The target is a thiol-disulfide isomerase, or thioredoxin, from Devosiaceae.

Target sequence: MLRYSTLAFALLTLPIGASAQPTQVDLSTVRVENDRSETTRLDRLIGAKTILHLWATWCRPCREELPELEAFADAYGLEEQLVLVSIDTMSMINIDAFLDDLDVDLPTYRQVKGNVGTALTILGYPSTLVVDVNGAVLFRKQGAVDWGDPDQAAHLLELLSP

Starting minibinder, 79 residues: GEEEVEAKIQAVMDYIEENMDMPKTKEMLKLAVKSIVINAGVVDDEEEDWTEDQKYIFRRVLQLMKKEFAKWAAEQAEQ

Nothing here is measured: the structures and binding outcomes are all computed predictions.

## Step 1: Y15E

What is the net effect on binding of making Y15E in the starting design?

Prediction: essentially none. Tyr15, in the binder's first helix, rests against the target's Trp58, while glutamate finds no lasting contact there. This particular ring contact seems dispensable. The starting design remains the reference, meaning the best design so far and the basis for the next step.

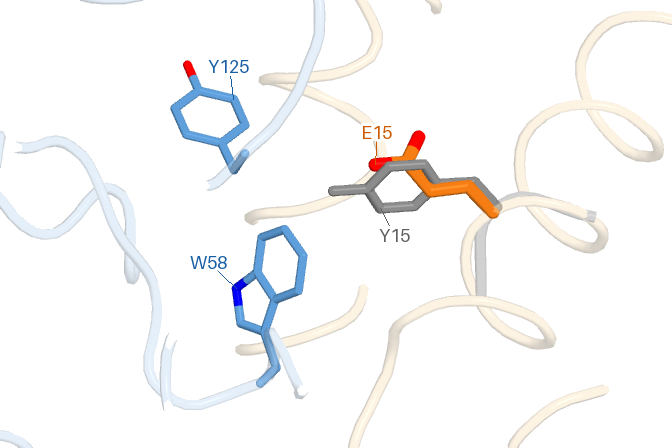
Y15E near the target's Trp58 and Tyr125, with the old side chain in gray, the new one in orange and target residues in blue. The close-ups each come from a single predicted structure, whose polar contacts are dashed; a bond that most other predictions lack is treated as absent in the text.

## Step 2: M20P

Would one expect the M20P variant to bind less well than the reference?

Prediction: yes, far less well. In the binder loop after the first helix, Met20 lies against the target's Trp58 and makes a backbone hydrogen bond to the target's Arg60. With proline, the binder has no reliable placement on the target. Proline restricts the backbone and lacks methionine's reach, either of which could spoil the loop's fit. The reference keeps Met20.

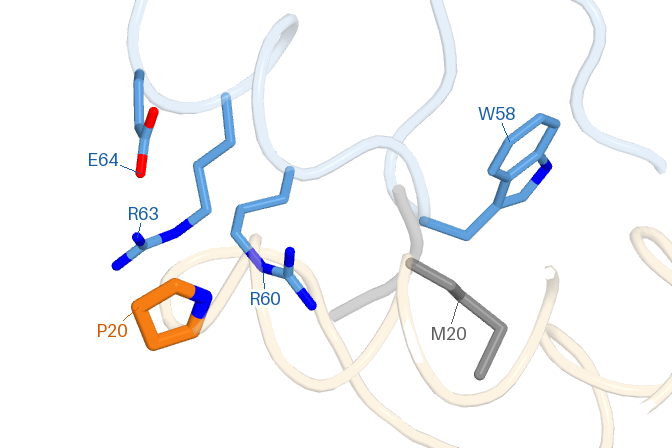
M20P laid onto the earlier design's pose, with the target's Trp58, Arg60, Arg63 and Glu64.

## Step 3: A32S

Is A32S a favorable change for binding?

Prediction: it is neutral. Ala32, in the binder's second helix, touches the target's Trp58, and serine does the same, probably because it is nearly as small. The binder's Met28 also picks up contacts with the target's Met90 and Asn94, without a clear benefit. The replacement is not kept.

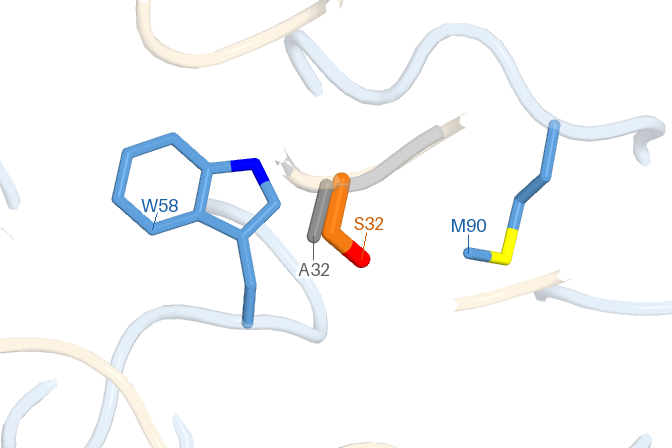
A32S beside the target's Trp58 and Met90.

## Step 4: N19H

Claim: the N19H variant is a better binder than the reference. Agree or disagree?

Prediction: disagree; it binds worse. The binder's loop residue Asn19 forms a backbone-to-backbone hydrogen bond with the target's Arg60. Histidine preserves that bond and adds a contact with the target's Pro61, but the binder shifts position. Accommodating the rigid ring may cost more than the contact returns. The reference is unchanged.

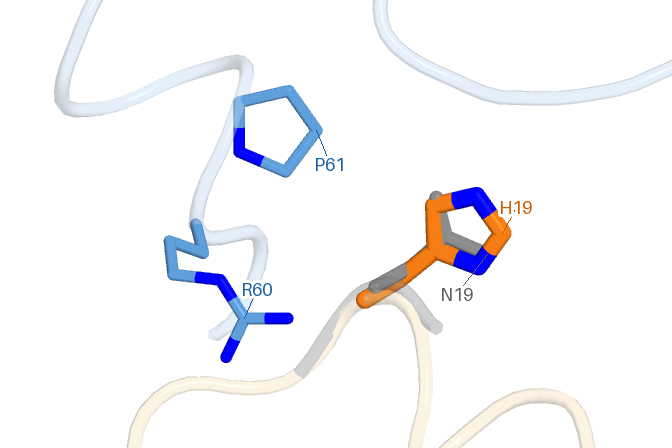
N19H next to the target's Arg60 and Pro61.

## Step 5: E2R+M20F

What's the likely effect of E2R+M20F?

Prediction: a gain in binding. Position 2, in the binder's first helix, has no stable target contact as either glutamate or arginine. In the loop, Phe20 retains methionine's packing against the target's Trp58 and its backbone hydrogen bond to the target's Arg60.

A flat, nonpolar ring could suit tryptophan better than a flexible chain does, though the two replacements come together and neither can be given the credit alone. Both enter the new reference.

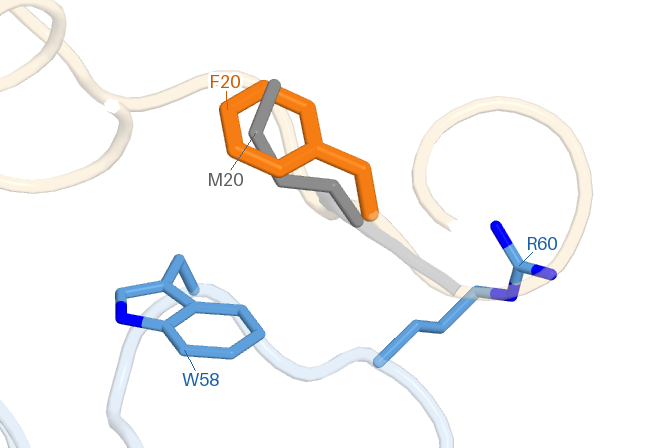
M20F with the target's Trp58 and Arg60.

## Step 6: S35A

What is the net effect when the reference takes on S35A?

Prediction: a large loss in binding. From the binder's second helix, Ser35 hydrogen-bonds to the target's Trp58 and to the backbone of its Ile87, while nestling against its Trp58 and Asp88. Alanine retains only the packing with Trp58. Since the two side chains differ by just a hydroxyl group, the lost hydrogen bonds are the likely cause. Ser35 stays.

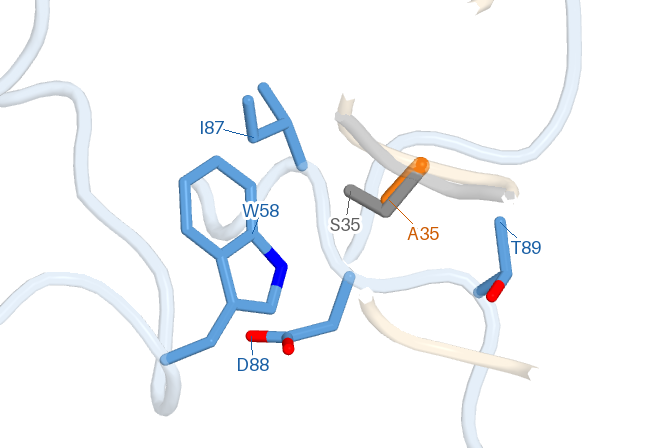
S35A among the target's Trp58, Ile87, Asp88 and Thr89.

## Step 7: E17Y+A32F

Should we anticipate weaker binding from E17Y+A32F?

Prediction: yes, much weaker. In the reference, Glu17 of the binder's first helix has no persistent target contact, while Ala32 of the second sits against the target's Trp58. The variant has no convincing bound arrangement.

Alanine and serine both fit at position 32, so crowding by phenylalanine is a reasonable guess, but a contribution from E17Y cannot be excluded. Neither replacement is carried forward.

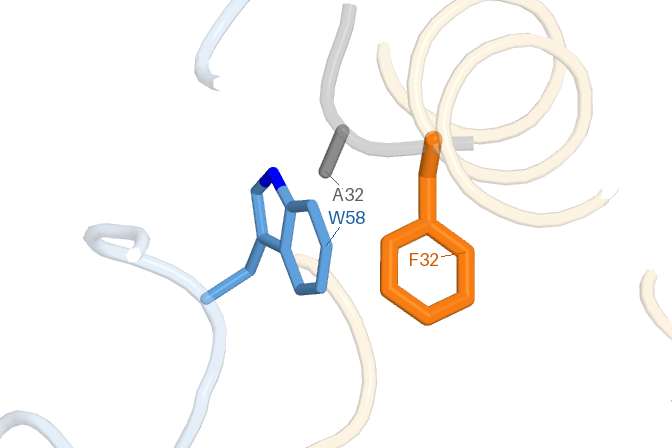
A32F beside the target's Trp58.

## Step 8: F20H

Could F20H be a favorable change for binding?

Prediction: no, it is strongly unfavorable. Histidine at binder position 20 maintains the backbone hydrogen bond to the target's Arg60 but loses phenylalanine's contact with the target's Trp58. An aromatic ring alone is apparently not enough, and histidine may be too small and polar for this spot. The reference keeps Phe20.

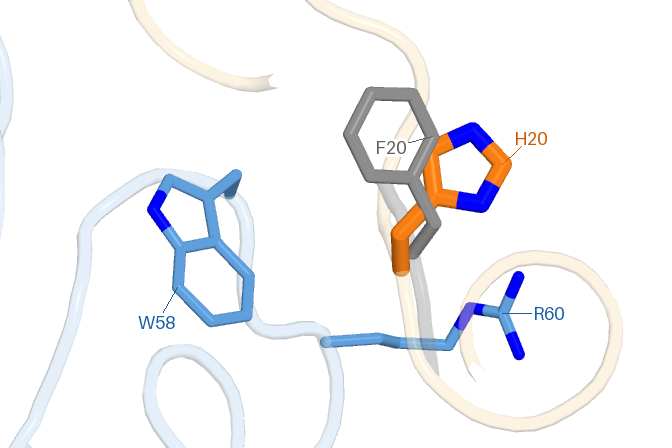
F20H with the target's Trp58 and Arg60.

## Step 9: Y15F+N19H

Claim: Y15F+N19H improves on the reference. Agree or disagree?

Prediction: disagree; binding weakens. The binder's Phe15 leans on the target's Trp58 as tyrosine did. Its His19 again holds the backbone bond to the target's Arg60 and reaches the neighboring Pro61, and again the binder moves. The resemblance to step 4 points toward histidine, although Y15F is not tested alone. Both are set aside.

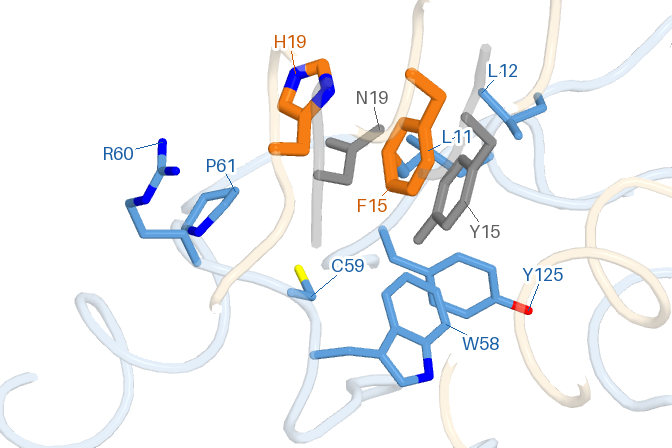
Y15F+N19H with target residues including Trp58, Cys59, Arg60 and Pro61.

## Step 10: N19M

What is N19M likely to do?

Prediction: strengthen binding. Like asparagine, the binder's Met19 bonds backbone to backbone with the target's Arg60. It also settles against the target's Trp58, Cys59 and Pro61 as the binder adjusts its position.

Histidine moved the binder too, so movement alone says little about the outcome. The difference may be that a flexible, nonpolar chain can follow this whole hydrophobic patch, where histidine added only Pro61. N19M joins the reference.

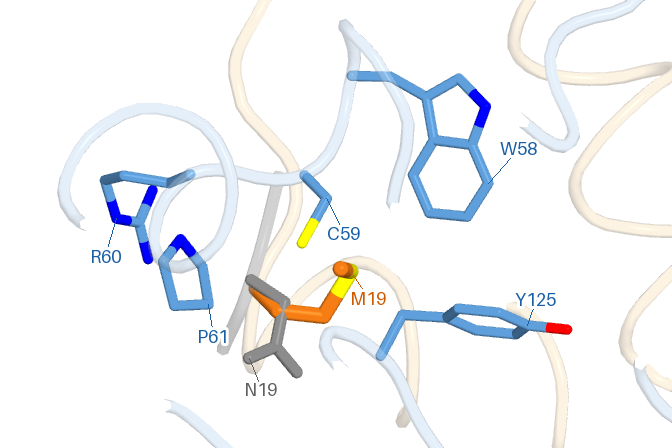
N19M with the target's Trp58, Cys59, Arg60, Pro61 and Tyr125.

## Step 11: D21Q

On balance, what happens to binding with D21Q?

Prediction: it drops sharply. The binder's loop residue Asp21 shares a backbone hydrogen bond with the target's Trp58, fits against its Trp58, Arg60 and Arg63, and forms a salt bridge with that last arginine. The glutamine variant cannot be placed with confidence. Glutamine is longer and uncharged, so it plausibly upsets both the fit and the attraction to the arginines. Asp21 is retained.

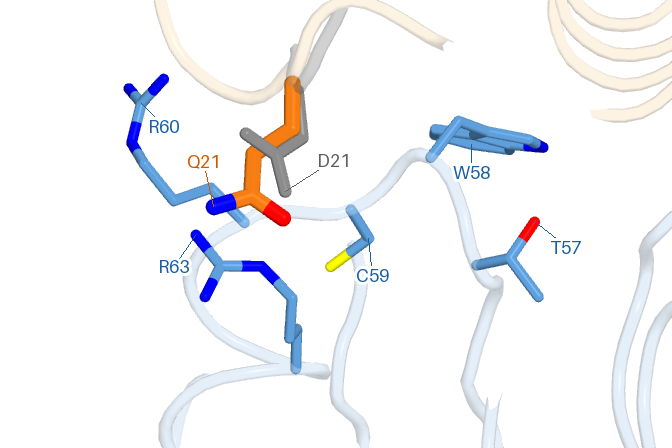
D21Q laid onto the earlier design's pose, with the target's Thr57, Trp58, Cys59, Arg60 and Arg63.

## Step 12: F20Y

Would one expect F20Y to weaken binding?

Prediction: yes, greatly. Where the binder's Phe20 presses against the target's Trp58 and bonds through its backbone to the target's Arg60, tyrosine only grazes them. The binder shifts, its Met19 loses the target's Trp58 and Cys59, and its Asp21 no longer packs against Trp58.

Tyrosine adds only a hydroxyl, which suggests there is little tolerance for extra length or polarity at the ring's tip. Phe20 stays in the reference.

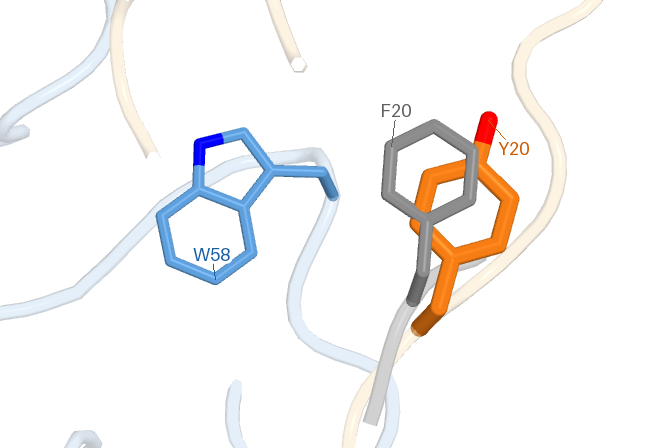
F20Y near the target's Trp58.

## Step 13: E18R

Would you call E18R favorable for binding?

Prediction: it is neither favorable nor harmful. Glu18, at the end of the binder's first helix, makes a backbone hydrogen bond to the target's Arg60, whereas arginine only brushes that residue. Neither this bond nor the negative charge appears essential. The reference remains as it is.

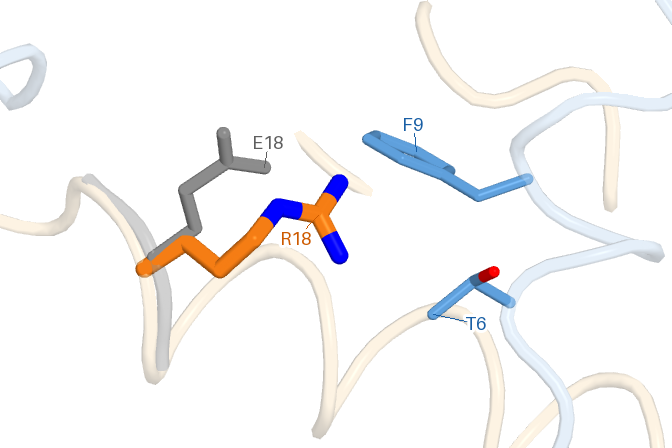
E18R with the target's Thr6 and Phe9.

## Step 14: E46P

Claim: the E46P variant binds better than the reference. Agree or disagree?

Prediction: disagree; it binds less well. Binder position 46 lies in a loop after the second helix, and neither glutamate nor proline steadily touches the target there. Next door, however, the binder's Asp45 loses its hydrogen bond and packing with the target's Asn115. Proline probably reshapes the loop and draws its neighbor away. Glu46 is kept.

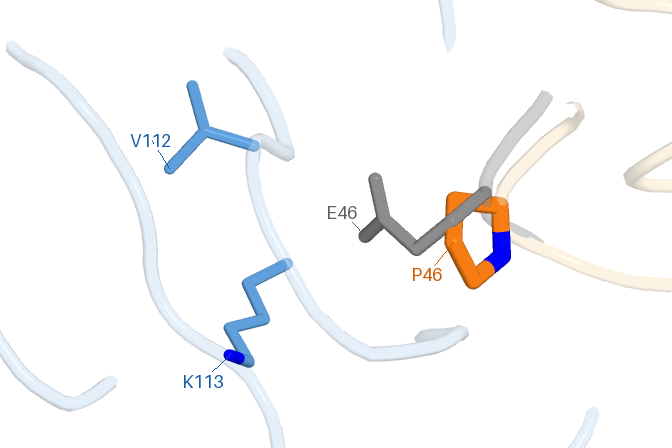
E46P with the target's Val112 and Lys113.

## Step 15: I36K

What's the probable result of I36K?

Prediction: a severe loss in binding. Ile36, in the binder's second helix, offers a branched, nonpolar surface to the target's Trp58. With lysine, no dependable binding position emerges, so there are no new contacts to inspect. The cost of burying a charge in a hydrophobic contact is a likely explanation. The replacement is dropped.

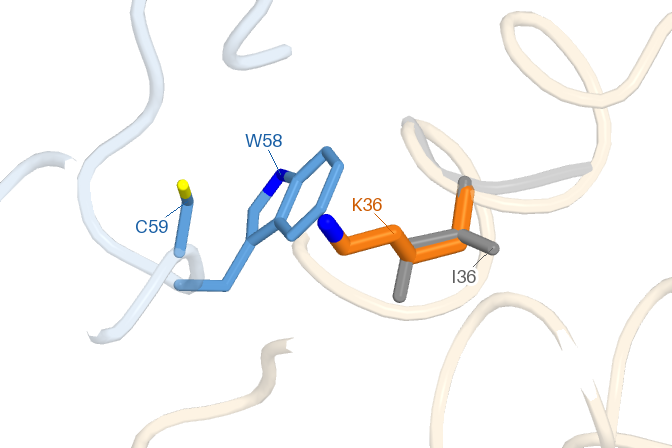
I36K laid onto the earlier design's pose, with the target's Trp58 and Cys59.

## Step 16: L31E

What is the net effect of introducing L31E?

Prediction: a net gain in binding. Leu31, in the binder's second helix, makes a backbone hydrogen bond to the target's Thr89 and touches its Met90. Glutamate preserves both interactions and adds a side-chain hydrogen bond and packing with Thr89. Its carbon stem seems to stand in for leucine while its carboxylate gives threonine a polar partner. L31E is carried forward.

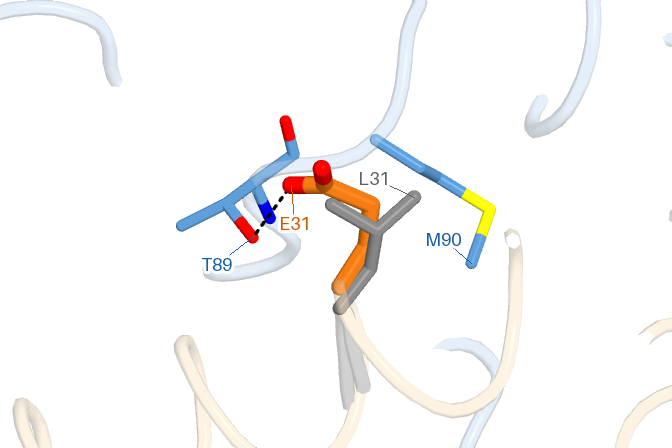
L31E beside the target's Thr89 and Met90.

## The resulting design

The best design overall carries E2R+N19M+M20F+L31E. It is predicted to bind far better than the start, and its interface is modeled with confidence.

Final sequence: GREEVEAKIQAVMDYIEEMFDMPKTKEMLKEAVKSIVINAGVVDDEEEDWTEDQKYIFRRVLQLMKKEFAKWAAEQAEQ

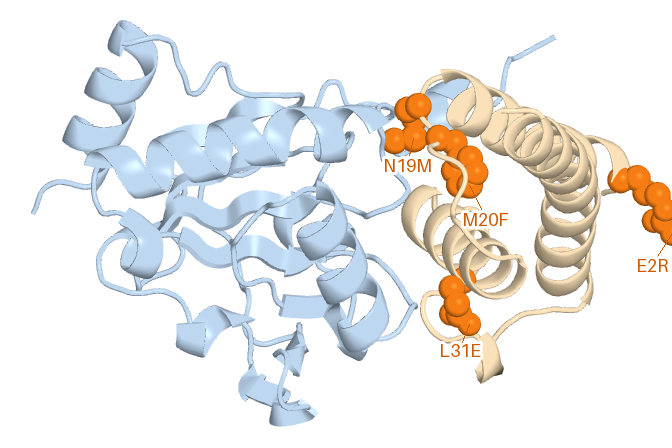
The whole final complex, with the target in pale blue, the binder in pale orange and the side chains that differ from the start as orange spheres.

## What this target wants

The predictions favor a binder that surrounds the target's Trp58 with a loop and a helix. In the binder's loop, they favor flexible, nonpolar methionine at position 19, phenylalanine at 20, and short, negatively charged aspartate at 21, facing the target's Arg60 and Arg63.

On the binder's second helix, they favor a small residue at 32, serine's hydroxyl at 35 and a hydrophobic side chain at 36, along with glutamate at 31 to hydrogen-bond with the target's Thr89. The final model also pairs the binder's Lys24 with the target's Asp101, though no step tests that salt bridge. Binder positions 15 and 18 look more forgiving.

The binder changes to avoid, by these predictions, are histidine at 19; proline, histidine or tyrosine at 20; glutamine at 21; alanine at 35; lysine at 36; proline at 46; and probably bulk at 32. Around the target's Trp58, the favored pattern is close nonpolar packing, with polar groups placed where the target offers them a partner.